Biochemist: The target is UbiE, a Clostridium ubiquinone/menaquinone biosynthesis C-methylase, or possibly one domain of it.

Target sequence: MLMNDYNSTKVFWNNVFQKITTSKYENADLGQEDLNEASKWLSNGTDSLIDYGCGSGALLFDCALKGTKHHIGIDISTEAIILAKKRAKLFERGNFEFIEGSFECLNQIEENTMDGAILSNIIDNMIPQDSELVLRNIHRIVHPGGKILFKVNPVLTEEQIKKFNIKDLGNDSLLETTGLYLWNLETEKWCSILEQYFEIYFKKDIYYKQHEQYNRLFLLINK

Starting 93-residue minibinder: DAVEERFEIFDSLGLDDKVEYLMDFLKNGDEDELKELLAEVFKENKDLFEEIENEAAQDLADNNSVISRKKYQKLIDILEEVAEEEEEEEEDD

Computed backbone of the complex, before any changes:
Amino acid sequence: MLMNDYNSTKVFWNNVFQKITTSKYENADLGQEDLNEASKWLSNGTDSLIDYGCGSGALLFDCALKGTKHHIGIDISTEAIILAKKRAKLFERGNFEFIEGSFECLNQIEENTMDGAILSNIIDNMIPQDSELVLRNIHRIVHPGGKILFKVNPVLTEEQIKKFNIKDLGNDSLLETTGLYLWNLETEKWCSILEQYFEIYFKKDIYYKQHEQYNRLFLLINK
Amino acid sequence: DAVEERFEIFDSLGLDDKVEYLMDFLKNGDEDELKELLAEVFKENKDLFEEIENEAAQDLADNNSVISRKKYQKLIDILEEVAEEEEEEEEDD
Repeated sequence: MLMNDYNSTKVFWNNVFQKITTSKYENADLGQEDLNEASKWLSNGTDSLIDYGCGSGALLFDCALKGTKHHIGIDISTEAIILAKKRAKLFERGNFEFIEGSFECLNQIEENTMDGAILSNIIDNMIPQDSELVLRNIHRIVHPGGKILFKVNPVLTEEQIKKFNIKDLGNDSLLETTGLYLWNLETEKWCSILEQYFEIYFKKDIYYKQHEQYNRLFLLINK
Repeated sequence: DAVEERFEIFDSLGLDDKVEYLMDFLKNGDEDELKELLAEVFKENKDLFEEIENEAAQDLADNNSVISRKKYQKLIDILEEVAEEEEEEEEDD
């Protein structure tokens, strides 16, 4: 069962999100300058957005402040979705639909109905088969020429995998002791996968000071 | 006395700098001394204690890499442990 595969993921993120207070998204600051610029790029010429793995909705609210109108957010975390809905009630721009669910929710969305999409730190945190299904569904759902903001965590080295007692499941799929999944691919492999569905408009390693590490940002155009 | 000196320095920091200070302390310092500092924060300013929990959780939600999860989850666990211990002491009052 797909829910059994992600039960630990749901528990982990519920614990995190339940500690976040309900507050209005006011600052228009995602906490990283390159990500703020990426959000600006995504929002330009984009009316509707879908965010798979939306958390509490920060990227969708940021895009709404920059002009996007219609927003769908999907997340497996009950607590994230509760927080996102509370934030949306306090928000004065745009319309939001937040759905507690897994990637199977994407099957219910008609092809060619969204102008753009967000896949931020989610695709490398899934079983590879499921990641491929999400990419295929986003390609189907978003209009040709639509913009996609894609971000993944840095690749783990063999030394880090050993240090953290991370289990190797094969096919670059890893399982952390917490029960969280990682699809641990080098950047060129991500490029190869993404280019099946998208044109890579821009890519950059972006630095997060608080975390002392880079994330890998891809700005994509749907084919 | 050492706790009071650390608390005065810590209290003077902005919220973002407070979390960075705690993360540095977790990396380079004594965990028991960190718990003493956080117990003092809880006793002196419970609203600030809760703001620190919120900020740490938000930082983790914003960047979920393996390394970030290890660091931030450890801080969050320590905050919970301190809060539980201090709440028990209040009930014994």

What is the site like?

Structural biologist: It combines helices, strands and loops. The binder's helix 4 lies along the target's V16 to T21, the following loop approaches target Y208 and N153, and helix 5 meets target F12, F164, E176 and H211. These structures are models, and every effect on binding is an estimate untested by experiment.

Biochemist: In the first round, where does the binder mutation D59E land relative to the starting design?

Structural biologist: On par in predicted binding, so the start remains the current lead. D59, in helix 4, hydrogen-bonds to the target's H211 through its backbone. The longer glutamate keeps that bond and adds side-chain bonds to target Q210 and H211, with no evident benefit.

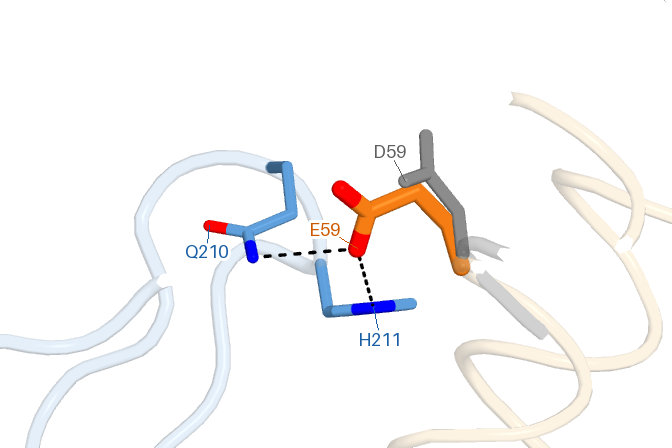
D59E beside target Q210 and H211, with the old side chain gray, the new one orange and target residues blue. Here and below, any dashes link polar atoms that lie close in one sampled model; the discussion ignores those that don't recur across predictions.

Biochemist: Is predicted binding diminished with R69Y/Y72L, both in helix 5?

Structural biologist: Yes, diminished. R69 lies against the target's F12 and L180 and forms a salt bridge with its E176. Tyrosine keeps F12 and meets target T178, but gives up L180 and the bridge. L72 touches target H211 as Y72 does. Binder N54 and Q58 also lose hydrogen bonds, and neither mutation can be blamed alone.

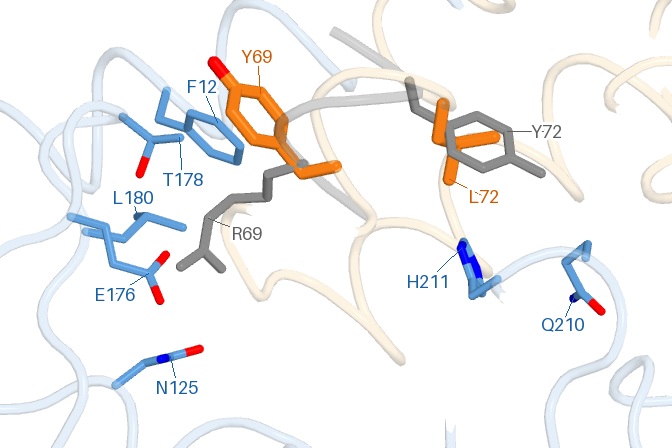
R69Y/Y72L with target F12, E176, T178, L180 and H211.

Biochemist: Would R69Q/Y72F leave it binding any differently from the current lead?

Structural biologist: Essentially no differently, the models say. Glutamine loses the salt bridge but retains the target's F12 and L180, while F72 moves from target H211 to V16 and K19. The charge at 69 may be dispensable, or the phenylalanine may compensate.

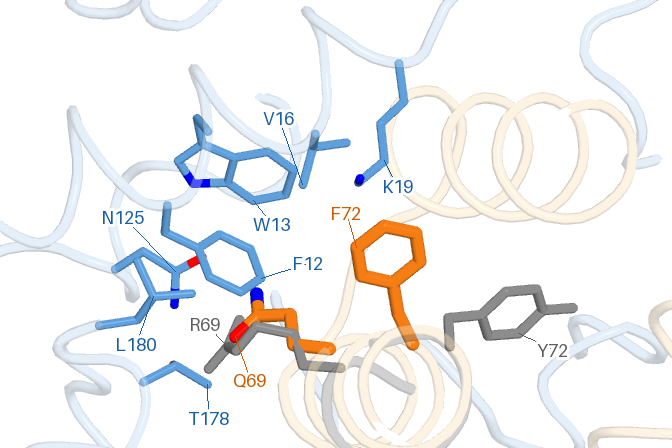
R69Q/Y72F with target F12, V16, K19 and L180.

Biochemist: Does S68A make the binder stickier?

Structural biologist: Yes, stickier by prediction, and it becomes the current lead. S68, in helix 5, hydrogen-bonds to the target's H211 and Q213; alanine simply rests against H211. Burying a hydroxyl costs its bonds to water, which those partners may not repay. Helix 4 also gains contacts: A57 with target V16, L60 with target F12, and a salt bridge from E53 to target K19.

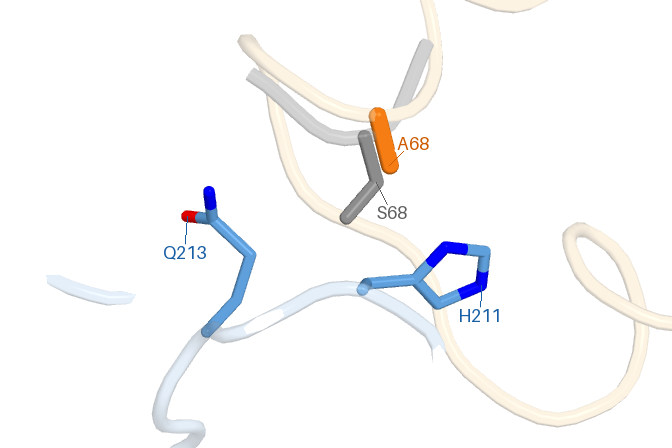
S68A with target H211 and Q213.

Biochemist: Where does A57L/R69H land against that lead?

Structural biologist: Far below it in the predictions. A57, in helix 4, fits against the target's V16 and I20, whereas leucine meets K19 and I20. Histidine keeps target F12 but loses arginine's reach to L180, N153 and E176. Binder L60 also leaves target F12 and W13. Crowding at 57, shortening at 69, or both could be responsible.

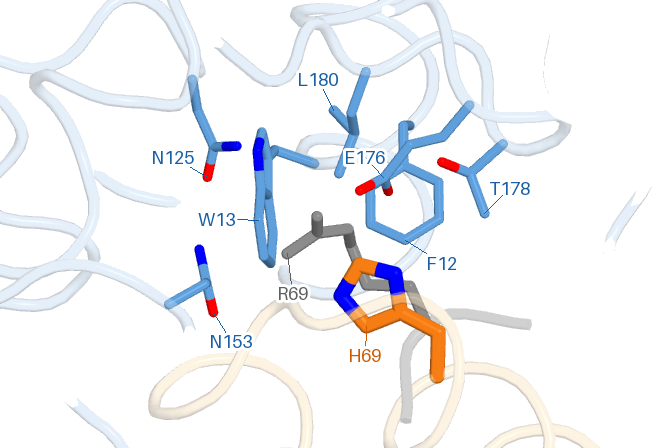
R69H with target F12, N153, E176 and L180.

Biochemist: Is binding diminished in the D59P variant?

Structural biologist: Yes, the expected loss is large. Proline touches the target's H211, but the backbone hydrogen bond is gone. Lacking an amide hydrogen, proline may also distort helix 4, which would fit binder A57 leaving target V16 and I20, and E53 losing its salt bridge.

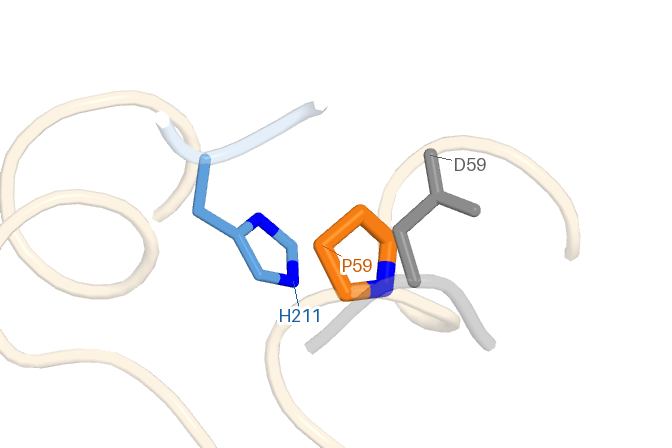
D59P with target H211.

Biochemist: Would E20D/A61V bind any differently?

Structural biologist: Yes, more strongly in the models, so both join S68A in the current lead. The binder's E20, in helix 2, has no lasting target contact, and aspartate only grazes target Q210. Position 61, in helix 4, keeps its contact with target F17, and binder N64 settles against target N121. Valine's extra nonpolar bulk plausibly suits that aromatic ring, but this pair cannot separate the contributions.

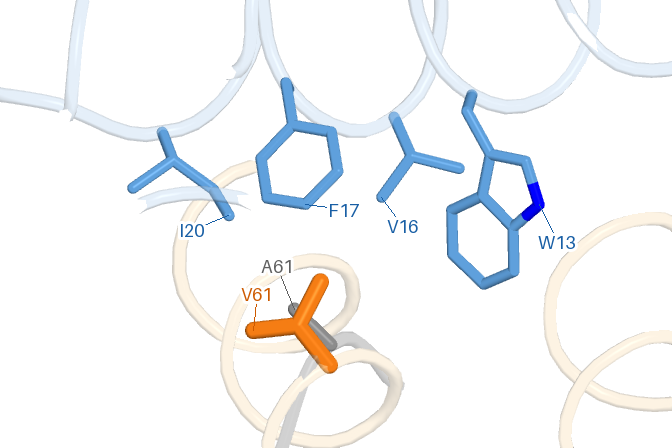
A61V with target W13, V16, F17 and I20.

Biochemist: Does D59E/N63I make it stickier?

Structural biologist: No, it is predicted to be much less sticky. D59 now only brushes the target's Q210, while glutamate hydrogen-bonds to H211. N63, in the loop between helices 4 and 5, lies against target Y208 and makes a backbone hydrogen bond to target Q213. Isoleucine touches Y208, H211 and Q213 but loses that bond. Either mutation could be costly.

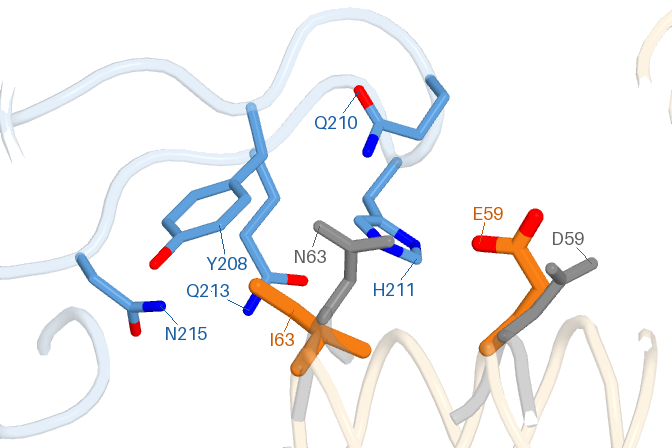
D59E/N63I with target Y208, Q210, H211 and Q213.

Biochemist: Where does N54S land relative to the current lead?

Structural biologist: On par in computed binding, so it is not carried forward. N54, in helix 4, hydrogen-bonds to the side chain and backbone of the target's T21. Serine does likewise and also reaches the backbone of target K19. Either small polar residue seems adequate.

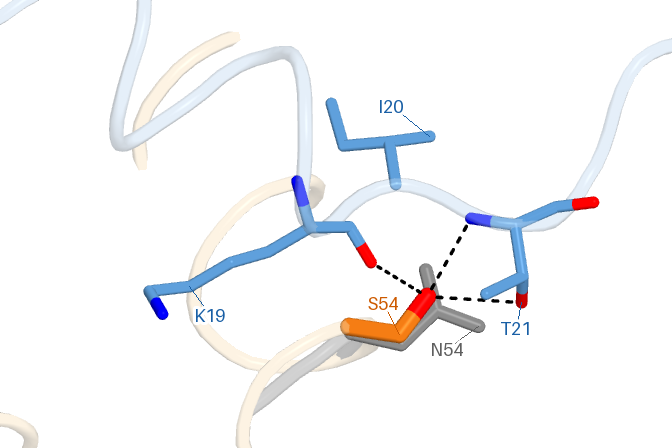
N54S with target K19, I20 and T21.

Biochemist: Does Q73I diminish binding?

Structural biologist: No, predicted binding is undiminished, but no better, so the lead stays. Q73, in helix 5, skims the target's F12. Isoleucine makes fuller nonpolar contact, but binder R69 loses target W13 and N153, perhaps cancelling the gain.

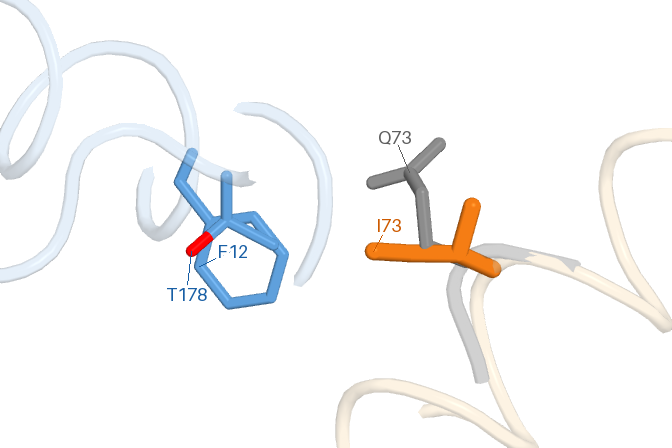
Q73I with target F12 and T178.

Biochemist: Would N63I alone change how it binds?

Structural biologist: Yes, it is predicted to bind far more weakly. Isoleucine lies against the target's Y208 and H211, but the backbone bond to Q213 disappears, as does binder N64's to target N215. Asparagine readily adopts backbone angles that a beta-branched residue resists, so I suspect an altered loop shape.

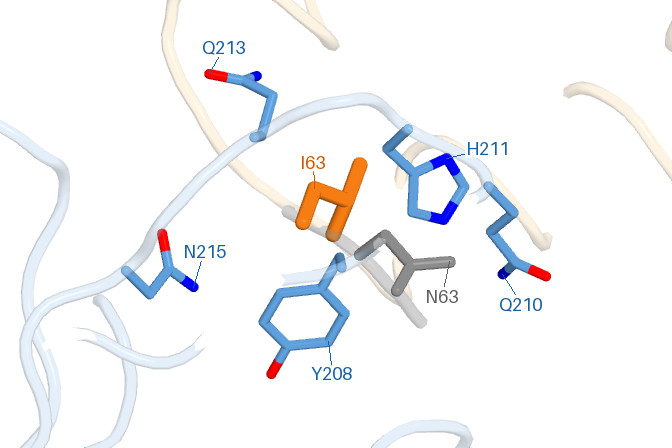
N63I with target Y208, H211, Q213 and N215.

Biochemist: Does Q58E/V66A make it stickier?

Structural biologist: No, about equally sticky in the models, and neither is kept. Q58, in helix 4, is at the fringe of the target's I20 and R87; glutamate rests against I20. V66, early in helix 5, touches target L156, E176 and L182 and makes a backbone bond to N153. Alanine retains only E176. The contacts don't explain why that loss is tolerated.

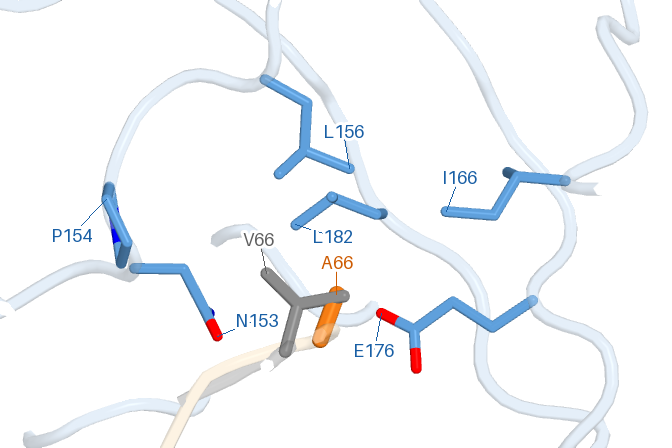
V66A with target N153, L156, E176 and L182.

Biochemist: Where does D59E alone land on the current lead?

Structural biologist: Far below it by prediction, although it is neutral on the starting design. Aspartate grazes the target's Q210, and glutamate merely grazes Q210 and H211. Elsewhere, binder K27 and E53 lose their salt bridges to target E212 and K19, and binder N63 leaves target Y208. The local contacts offer no clear cause, but a mutation's effect evidently depends on its background.

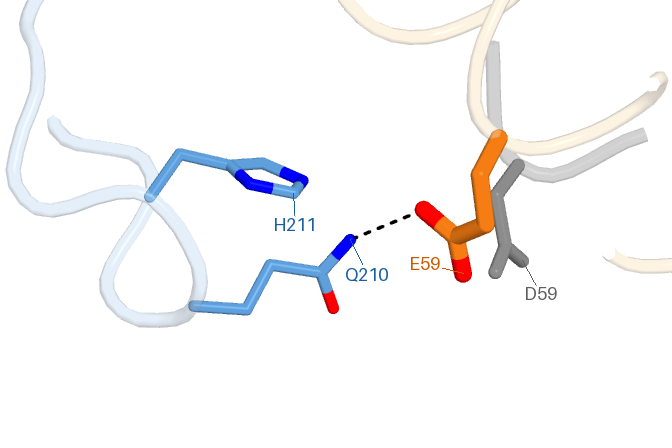
D59E with target Q210 and H211.

Biochemist: Is binding diminished with D20A/E53P?

Structural biologist: No, it is predicted to be about level, and the lead is unchanged. Alanine gives up D20's faint contact with the target's Q210. Proline, in helix 4, replaces E53's salt bridge to target K19 with nonpolar contact. Binder K27's bridge goes too, while D59 gains hydrogen bonds to target Q210 and H211. Neither bridge looks essential.

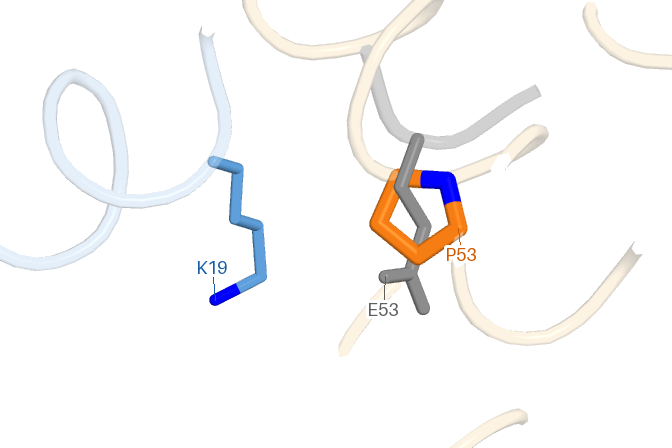
E53P with target K19.

Biochemist: Would Q58E/N63I bind any differently from the current lead?

Structural biologist: Yes, much more weakly, the models suggest. E58 turns Q58's marginal contacts into packing against the target's I20 and a salt bridge with its R87. I63 touches target Y208, H211 and Q213, and its backbone bond shifts from Q213 to N215. Since N63I is very costly alone, it is the likelier cause, and the new bridge does not rescue it.

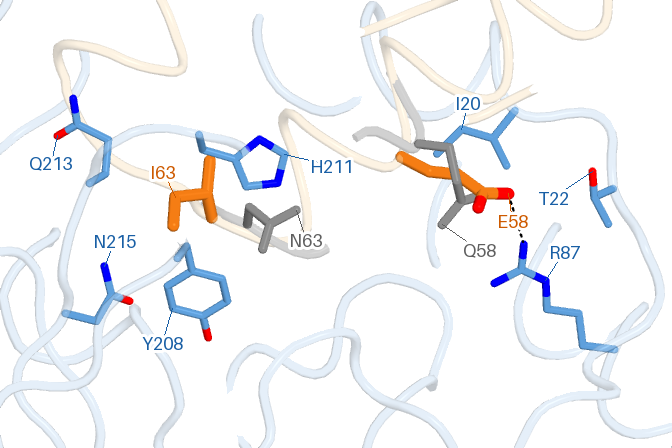
Q58E/N63I with target I20, R87, Y208, Q213 and N215.

Biochemist: Which design is best overall?

Structural biologist: The one carrying E20D/A61V/S68A. Its predicted binding is far better than the start's, and its modelled interface is confident.

Final sequence: DAVEERFEIFDSLGLDDKVDYLMDFLKNGDEDELKELLAEVFKENKDLFEEIENEAAQDLVDNNSVIARKKYQKLIDILEEVAEEEEEEEEDD

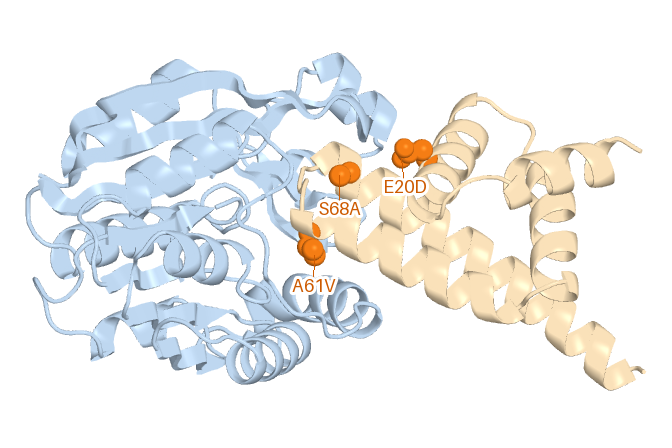
The final complex, with the target pale blue, the binder pale orange and side chains that differ from the start as orange spheres.

Biochemist: So what does this target want from a binder?

Structural biologist: The predictions favor nonpolar side chains on helix 4, with binder A57, L60 and V61 covering the target's F12, W13, V16, F17 and I20, and a small polar residue at 54 bonding to target T21. The binder's N63, N64 and S65 loop supplies hydrogen bonds to target N121, Q213 and N215. On helix 5, they favor alanine over serine at 68 and a long, flexible side chain at 69 reaching target F12 and L180, either arginine or, alongside F72, glutamine. Binder V66, I67 and K70 cover the region around target L156 and F164, though 66 can shrink in the pairing tried.

They favor keeping aspartate at 59, avoiding proline there and, in the improved design, glutamate. They also argue against isoleucine at 63 and, less certainly because both cases involve paired mutations, aromatic rings at 69. Extra hydrogen bonds or salt bridges do not reliably improve predicted binding here.